Reading edits to a minibinder for a MerR family regulator

The target is a MerR family transcriptional regulator from Hyphomicrobiales.

Target sequence: MLTIGELAKATGTNVSTIRYWEQTGLLAPSGRSEGNQRRYTEDEQDRLAFIRHARDLGLSVDAIRDLIDLSHRPDMPDTEADRIASEQLAEIREKIDRLKKLENELVQMSTRRVPLDGNKSRVIQALARFERPSTETE

Starting binder sequence: SNKRNVPVPQLVIRFNAAMQMVEDFLAEDHEDEEARQRDLAELLSIMGEVIERLRYKVRRLRAAGELALAQEIKDRYDELLAAYRALQQ

Computed backbone of the complex, before any changes:
């Protein structure tokens, strides 16, 4: 059993972010100690680690909730499960493609070492394309 | 298409949690600038997603003729967006 502070250190997630996940329902503490401190098991630690890794990869909260539901709801229709998996795979592949484009730009710059003119930098332009998925929806 | 259509009660919970996270960030004694910037980036990411869910919900409620409820959600959207912009400065 871990305290919230020990969980934060173990997962690299600050306490306020852990509280956010609890309030939104993606994470629940297993119990409380004397003095009413939250306590966490390995199950909650694994759940939080998954959430953190998925966020680092650029997945939205809604995508993470869908993936958690896929793992913990065996009664989900196969078509919905397939749709969720396909959507997440497509999003991940798009991010990989953007990283490969950045990799190519960096390789070209390292092999040339030519000063760019003062107006534009190819590294800055490549980094500007590497951003989190848009939060706008239709 | 409706996976982004968060029910109003759940969306209010997300808003309240995000605002609490803002208050916690502002009150925190950050150990160093790198840690502060990492925490800020996570906060802005979460806020941005809630902002987009609020905006989407306002448009859906207006289209459905739920104008009073749409205004309640719009007020929350405006508040969270203002906090978001202030934190970016």
């Amino acid at each position: 059993m871990l305290t919230i502070g020990e969980l934060a250190k173990a997962t690299g997630t600050n306490v306020s972010t852990i509280r956010y996940w609890e309030q939104t329902g993606l994470l629940a503490p297993s119990g409380r100690s004397e003095g009413n401190q939250r306590r966490y098991t390995e199950d909650e630690q694994d759940r939080l680690a998954f959430i953190r890794h998925a966020r680092d990869l650029g997945l939205s909260v809604d995508a993470i909730r869908d993936l958690i539901d896929l793992s913990h709801r065996p009664d989900m229709p196969d078509t919905e499960a397939d749709r969720i998996a396909s959507e997440q795979l497509a999003e991940i592949r798009e991010k990989i493609d953007r990283l490969k484009k950045l990799e190519n730009e960096l390789v070209q710059m390292s092999t040339r070492r030519v000063p760019l003119d003062g107006n534009k930098s190819r590294v800055i332009q490549a980094l500007a394309r590497f951003e989190r998925p848009s939060t706008e929806t239709e | 298409s409706n996976k982004r259509n968060v029910p109003v009660p759940q969306l209010v919970i997300r808003f309240n949690a995000a605002m609490q996270m803002v208050e916690d960030f502002l009150a925190e004694d950050h150990e160093d600038e790198e840690a502060r910037q990492r925490d800020l980036a996570e906060l802005l990411s979460i806020m941005g997603e809630v902002i987009e869910r609020l905006r989407y919900k306002v448009r859906r409620l207006r289209a459905a003729g739920e104008l009073a409820l749409a205004q309640e959600i719009k007020d929350r959207y405006d508040e969270l967006l203002a906090a978001y912009r202030a934190l970016q400065q």

Every structure and every change in binding described here is a computed prediction, not a measurement.

Would the E42I/E52N variant be preferred over the starting design, the first baseline, for engaging the target? No, the baseline is predicted to bind far better. On the binder's second helix, E42 only grazes target T17, W21 and R55, and E52 has no lasting contact. The variant cannot be placed reliably on the target. Isoleucine may suit the polar T17 and R55 poorly, but this step does not separate the two edits.

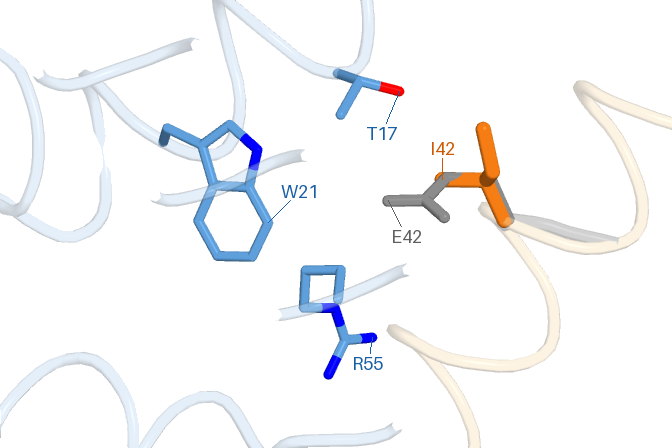
E42I is overlaid on the baseline pose, with the old side chain gray, the new one orange and target T17, W21 and R55 blue. Throughout, dashed lines are the polar contacts of just the one model drawn; the text counts only contacts that most of the models share.

Should we expect E49R to leave binding intact, or change it? The prediction is a large change for the worse. Binder E49, on the second helix, forms a salt bridge with target R55, rests against S60 and hydrogen bonds to the V61 backbone. Arginine yields no dependable complex, plausibly because it brings a positive charge toward R55 and cannot accept a backbone hydrogen bond.

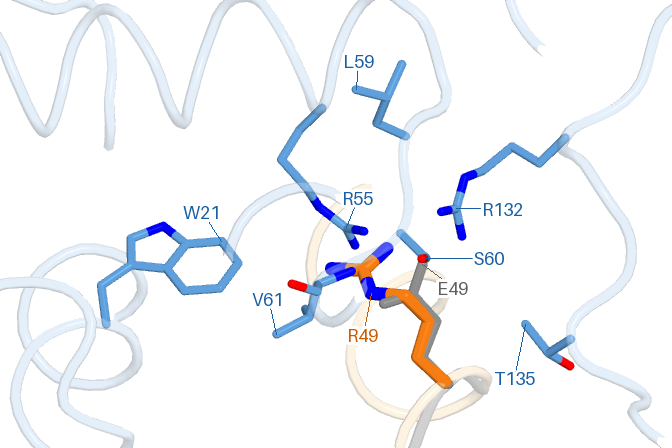
E49R is overlaid on the baseline pose near target R55, S60 and V61.

What happens to binding in the D32S variant? Predicted binding goes up, and this variant becomes the baseline. Binder position 32 lies in a loop, where neither aspartate nor serine steadily touches the target. Elsewhere, binder R14 gains packing against target T24 and binder E49 against target V61, while binder D24 loses its contact with target S16 and its salt bridge to R19. The effect may be indirect, as local contacts do not explain it.

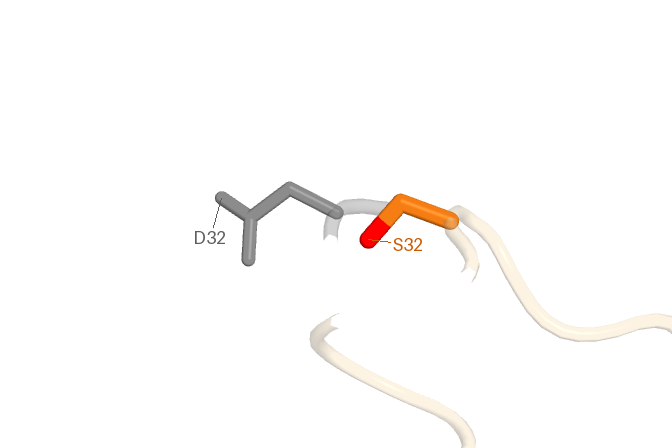
D32S is shown with no target residue near enough to draw.

Does S1H/I46Q strengthen the binder's hold on the target? No, modelled binding gets much weaker, with no trustworthy bound arrangement. Binder S1, in the terminal loop, merely brushes target E87, whereas I46 on the second helix sits against target Y20 and W21. Putting a polar amide on those aromatic rings is the likelier cause, although neither edit is tested alone.

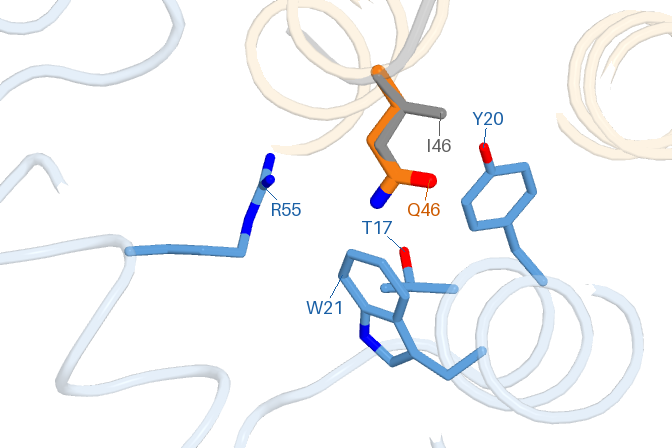
I46Q is overlaid on the baseline pose near target T17, Y20, W21 and R55.

Relative to the baseline, would A17Y be expected to raise or lower binding? Lower it, most likely, and by a lot. Binder A17, on the first helix, tucks its methyl group against target Y20 and Q23. With tyrosine the binder finds no convincing position, which suggests that the surfaces meet too closely here to admit a ring.

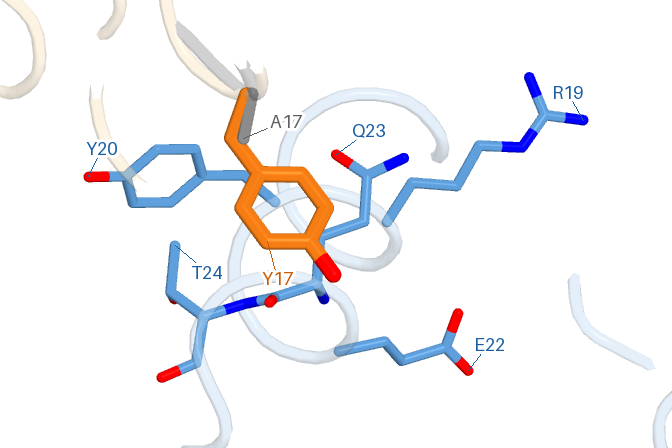
A17Y is overlaid on the baseline pose near target R19, Y20, Q23 and T24.

Would the I46W variant be preferred over the baseline? No, the prediction strongly favors the baseline. Binder I46 nestles against target Y20 and W21, and no reliable complex emerges with tryptophan in its place. Both side chains are hydrophobic, so size and shape seem to matter as well: the broad indole may not fit where the compact isoleucine does.

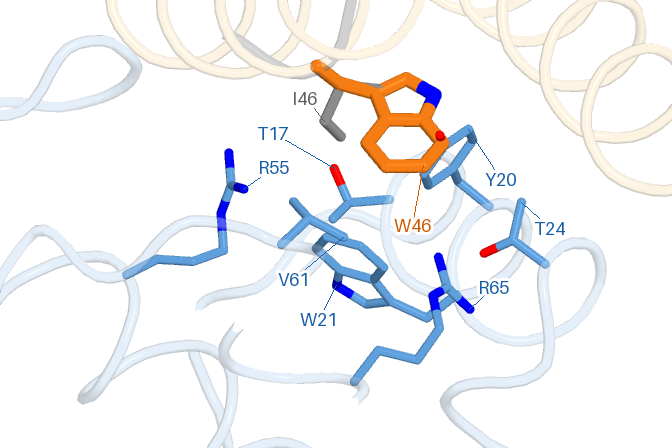
I46W is overlaid on the baseline pose near target Y20, W21, T24 and V61.

Should we expect A17E/A18S to leave binding intact, or change it? Expect a change, much for the worse. On the binder's first helix, A17 meets target Y20 and Q23, while A18 just skims Y20. The variant's placement is uncertain. Glutamate may force both bulk and charge into a snug contact, though serine could share the blame.

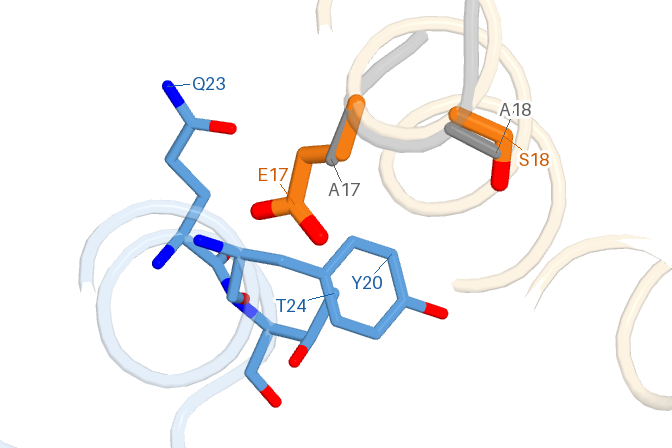
A17E/A18S is overlaid on the baseline pose near target Y20, Q23 and T24.

What happens to binding in the D39H variant? It is predicted to go down. Binder D39, on the second helix, leans on target N14 and hydrogen bonds to it, and histidine does the same. Elsewhere, binder E42 loses the salt bridge it has with target R55 in this baseline and gains a hydrogen bond to T17, while binder D24 regains its bridge to target R19. The loss at R55 may outweigh those gains, but the contacts at position 39 offer no explanation.

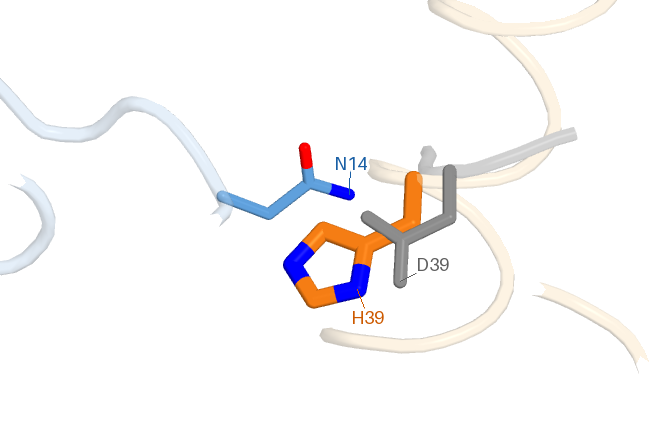
D39H is shown beside target N14.

Does E42S strengthen the binder's hold on the target? No, computed binding gets weaker. In the baseline, binder E42 lies against target T17 and pairs with the charge of R55. Serine makes only glancing contact with either, so it is probably too short to put its hydroxyl to good use.

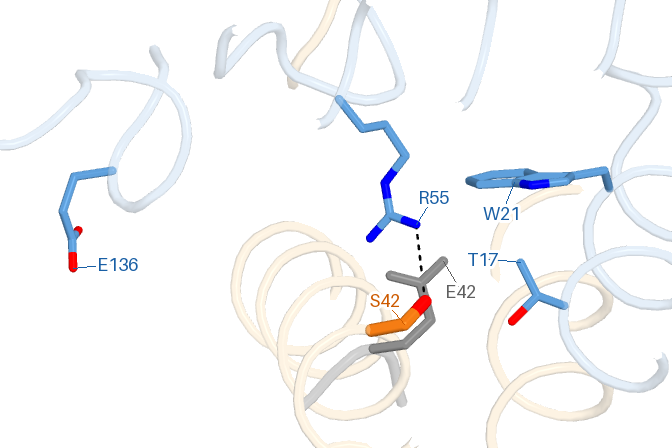
E42S is shown with target T17, W21, R55 and E136.

Relative to the baseline, would A17K be expected to raise or lower binding? Lower it sharply, most likely. The close fit of binder A17 against target Y20 and Q23 gives way to a complex that cannot be modelled with confidence. Aromatic, acidic and basic replacements have all appeared in much poorer variants, pointing to size more than charge.

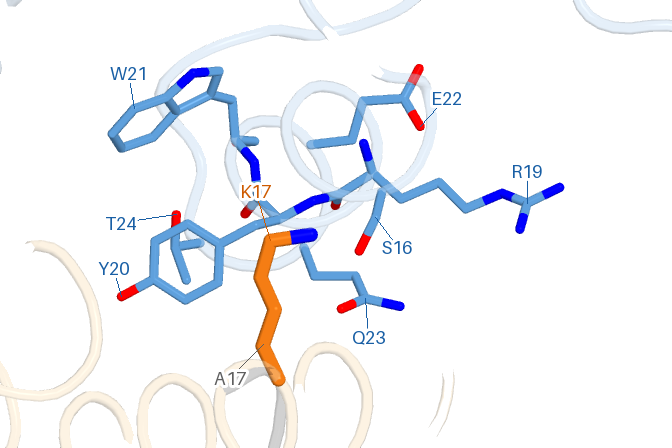
A17K is overlaid on the baseline pose near target R19, Y20, E22 and Q23.

Would the E49D variant be preferred over the baseline? No, neither is predicted to bind better, and glutamate stays. Aspartate at binder position 49 still rests against target V61 but gives up the hydrogen bond to its backbone. That bond therefore seems dispensable, at least while the packing and the negative charge remain.

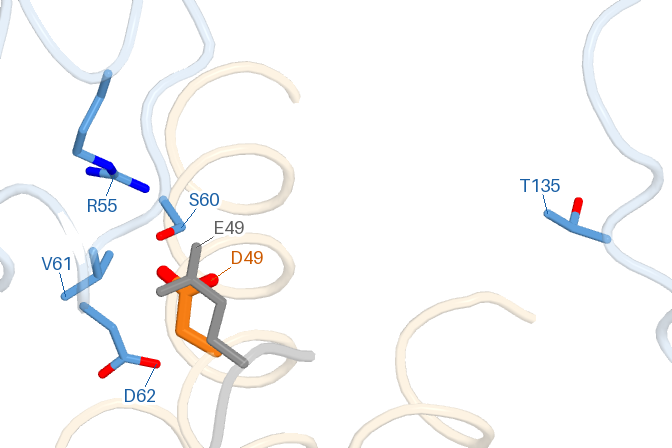
E49D is shown with target R55, S60, V61 and D62.

Should we expect M21S/I46Y to leave binding intact, or change it? Predicted binding changes greatly for the worse, and no clear docking emerges. Binder M21, on the first helix, covers target S16 and Y20, while binder I46 meets Y20 and W21. Serine may leave a gap and tyrosine may crowd the rings, but this step cannot apportion the loss.

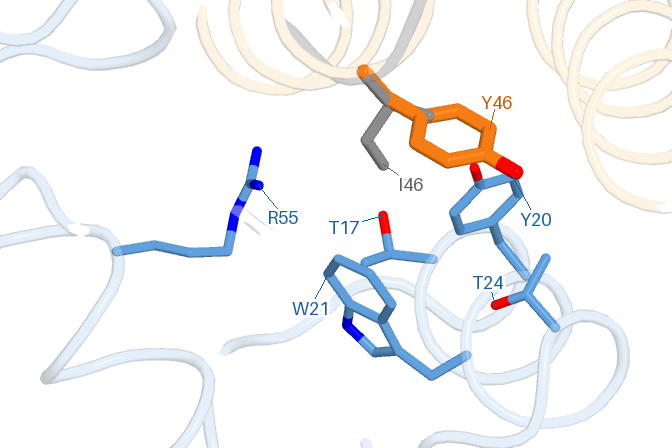
I46Y is overlaid on the baseline pose near target T17, Y20, W21 and T24.

What happens to binding in the E42A variant? It is predicted to fall steeply. Binder E42 touches target T17 and forms a salt bridge with R55, whereas the alanine variant has no well-defined bound position. Serine fares less badly, and the variant carrying isoleucine also falls far behind, so this site appears to need a polar group.

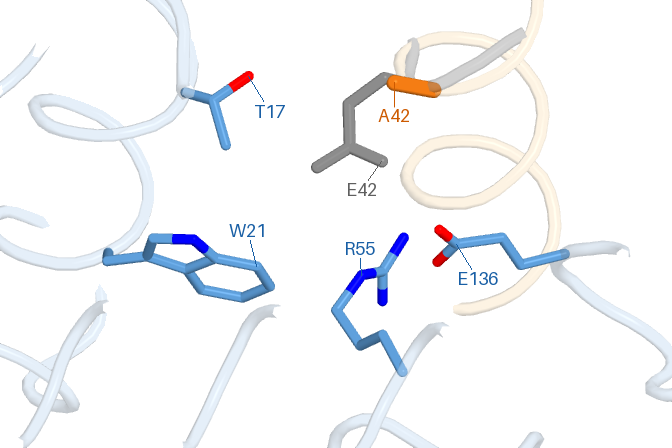
E42A is overlaid on the baseline pose near target T17, W21 and R55.

Does Q10L strengthen the binder's hold on the target? No, binding is predicted to weaken. Position 10 is on the binder's first helix, and neither glutamine nor leucine keeps a steady contact with the target. The edit trades a polar amide for a hydrocarbon, but the contacts do not show why that matters.

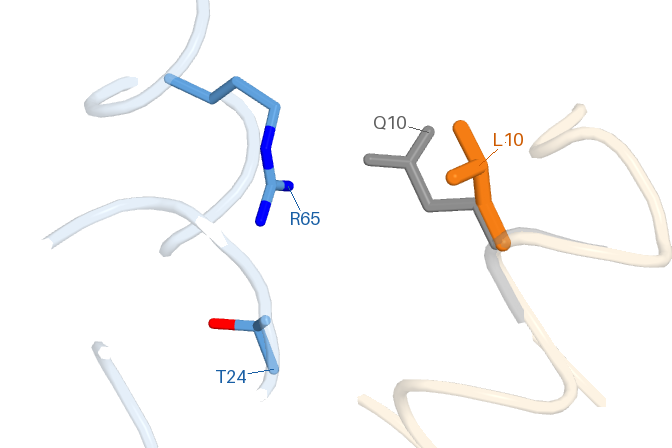
Q10L is shown with target T24 and R65.

Relative to the baseline, would A17H/E49L be expected to raise or lower binding? Lower it, most likely, by a wide margin. Binder A17 fits against target Y20 and Q23, and binder E49 touches target V61 and bonds to its backbone. The variant has no credible placement. Histidine may crowd the first site, and leucine removes the acid from the second, so either could be responsible.

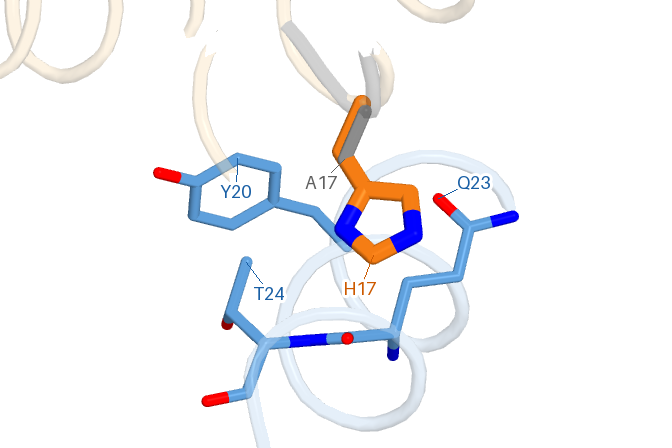
A17H is overlaid on the baseline pose near target Y20, Q23 and T24.

Would the K3N/S45Q variant be preferred over the baseline? No, predicted binding is about equal, so neither edit is kept. In the binder's opening loop, N3 touches target D62 as K3 does, but trades a salt bridge with E91 for a hydrogen bond to D66. On the second helix, binder Q45 preserves serine's hydrogen bond to target R55. Binder Q10 also gains a bond to the backbone of target T24. These exchanges may roughly cancel.

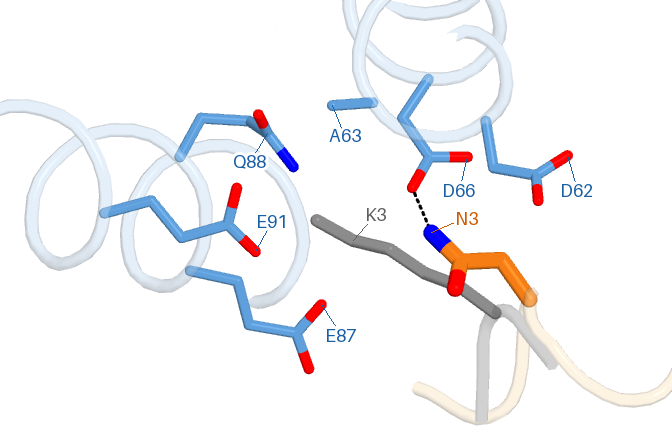
K3N is shown with target D62, D66, Q88 and E91.

Should we expect E23A/R53N to leave binding intact, or change it? The prediction is a change for the better, and both edits join D32S in the baseline. Binder position 23, on the first helix, has no steady target contact before or after. On the second helix, N53 replaces arginine's salt bridge to target D62 with a hydrogen bond. Binder R4 now settles against D62 and forms a salt bridge with target D66. A smaller, neutral residue at 53 may let R4 approach, though neither edit can be credited alone.

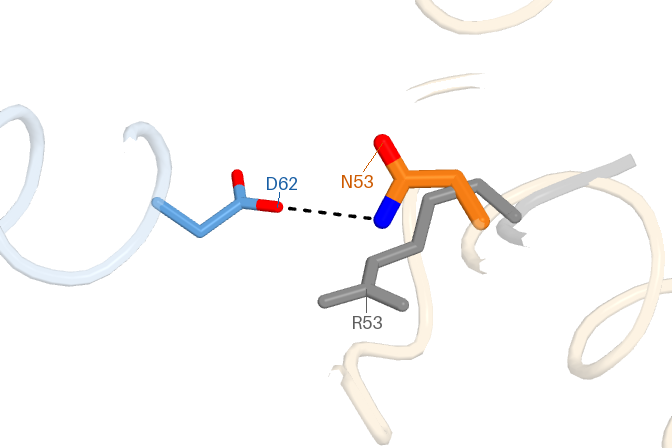
R53N is shown beside target D62.

What happens to binding when E49R is made on this new baseline? Computed binding drops a long way, again without a dependable complex. Here binder E49 rests against target S60 and V61 and bonds to the V61 backbone, with no salt bridge to R55. Losing that bridge thus cannot be the whole story, and arginine's length or positive charge probably suits the site poorly.

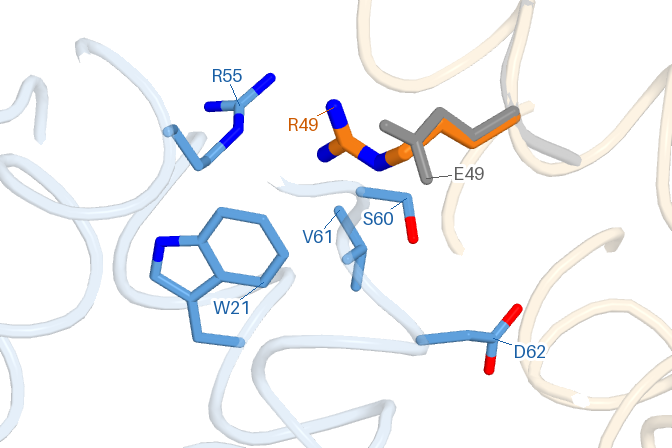
E49R is overlaid on the baseline pose near target R55, S60, V61 and D62.

Does E42N strengthen the binder's hold on the target? No, predicted binding stays roughly where it was, and E42 is retained. Asparagine hydrogen bonds to target T17 and R55, replacing glutamate's packing and salt bridge. Set beside serine and alanine, this suggests that polar contact with these residues matters more than the charge itself.

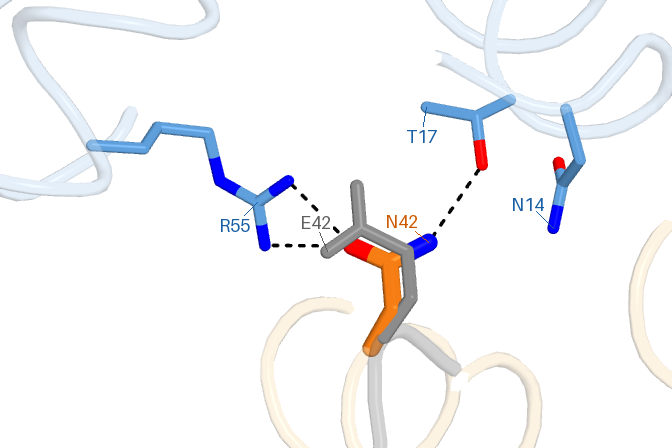
E42N is shown with target N14, T17 and R55.

The best design overall carries E23A/D32S/R53N. It is predicted to bind far better than the start, and its interface is modelled with confidence.

Final binder sequence: SNKRNVPVPQLVIRFNAAMQMVADFLAEDHESEEARQRDLAELLSIMGEVIENLRYKVRRLRAAGELALAQEIKDRYDELLAAYRALQQ

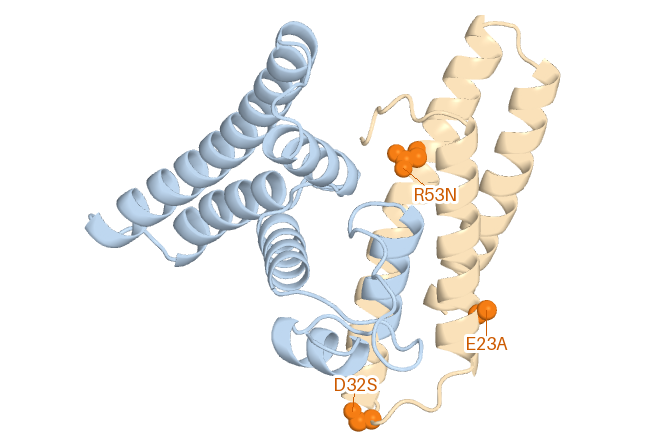
The whole final complex is shown with the target pale blue, the binder pale orange and the side chains of E23A/D32S/R53N as orange spheres.

The predictions favor a binder that fits closely around target Y20 and W21. That means a very small side chain at binder position 17 and a compact hydrophobic one at 46, as alanine and isoleucine provide. Binder M21 extends this patch over target S16, T17 and Y20, although its contribution is never isolated.

Around that core, the predictions favor polar partners. Binder position 42 does best reaching target T17 and R55, with glutamate or asparagine, and position 49 with either acidic residue against target V61. Aspartate is preferred to histidine at binder 39, beside target N14, while serine or glutamine at binder 45 can bond to target R55. The acidic target D62 is met by binder N2, R4, R14 and N53, with R4 also reaching target D66.

The edits to avoid, by these predictions, are larger residues at binder 17, bulky aromatic or probably polar ones at 46, short or nonpolar ones at 42, and arginine at 49. Positions without steady target contact also count, since the predictions prefer serine to aspartate at binder 32 and glutamine to leucine at binder 10.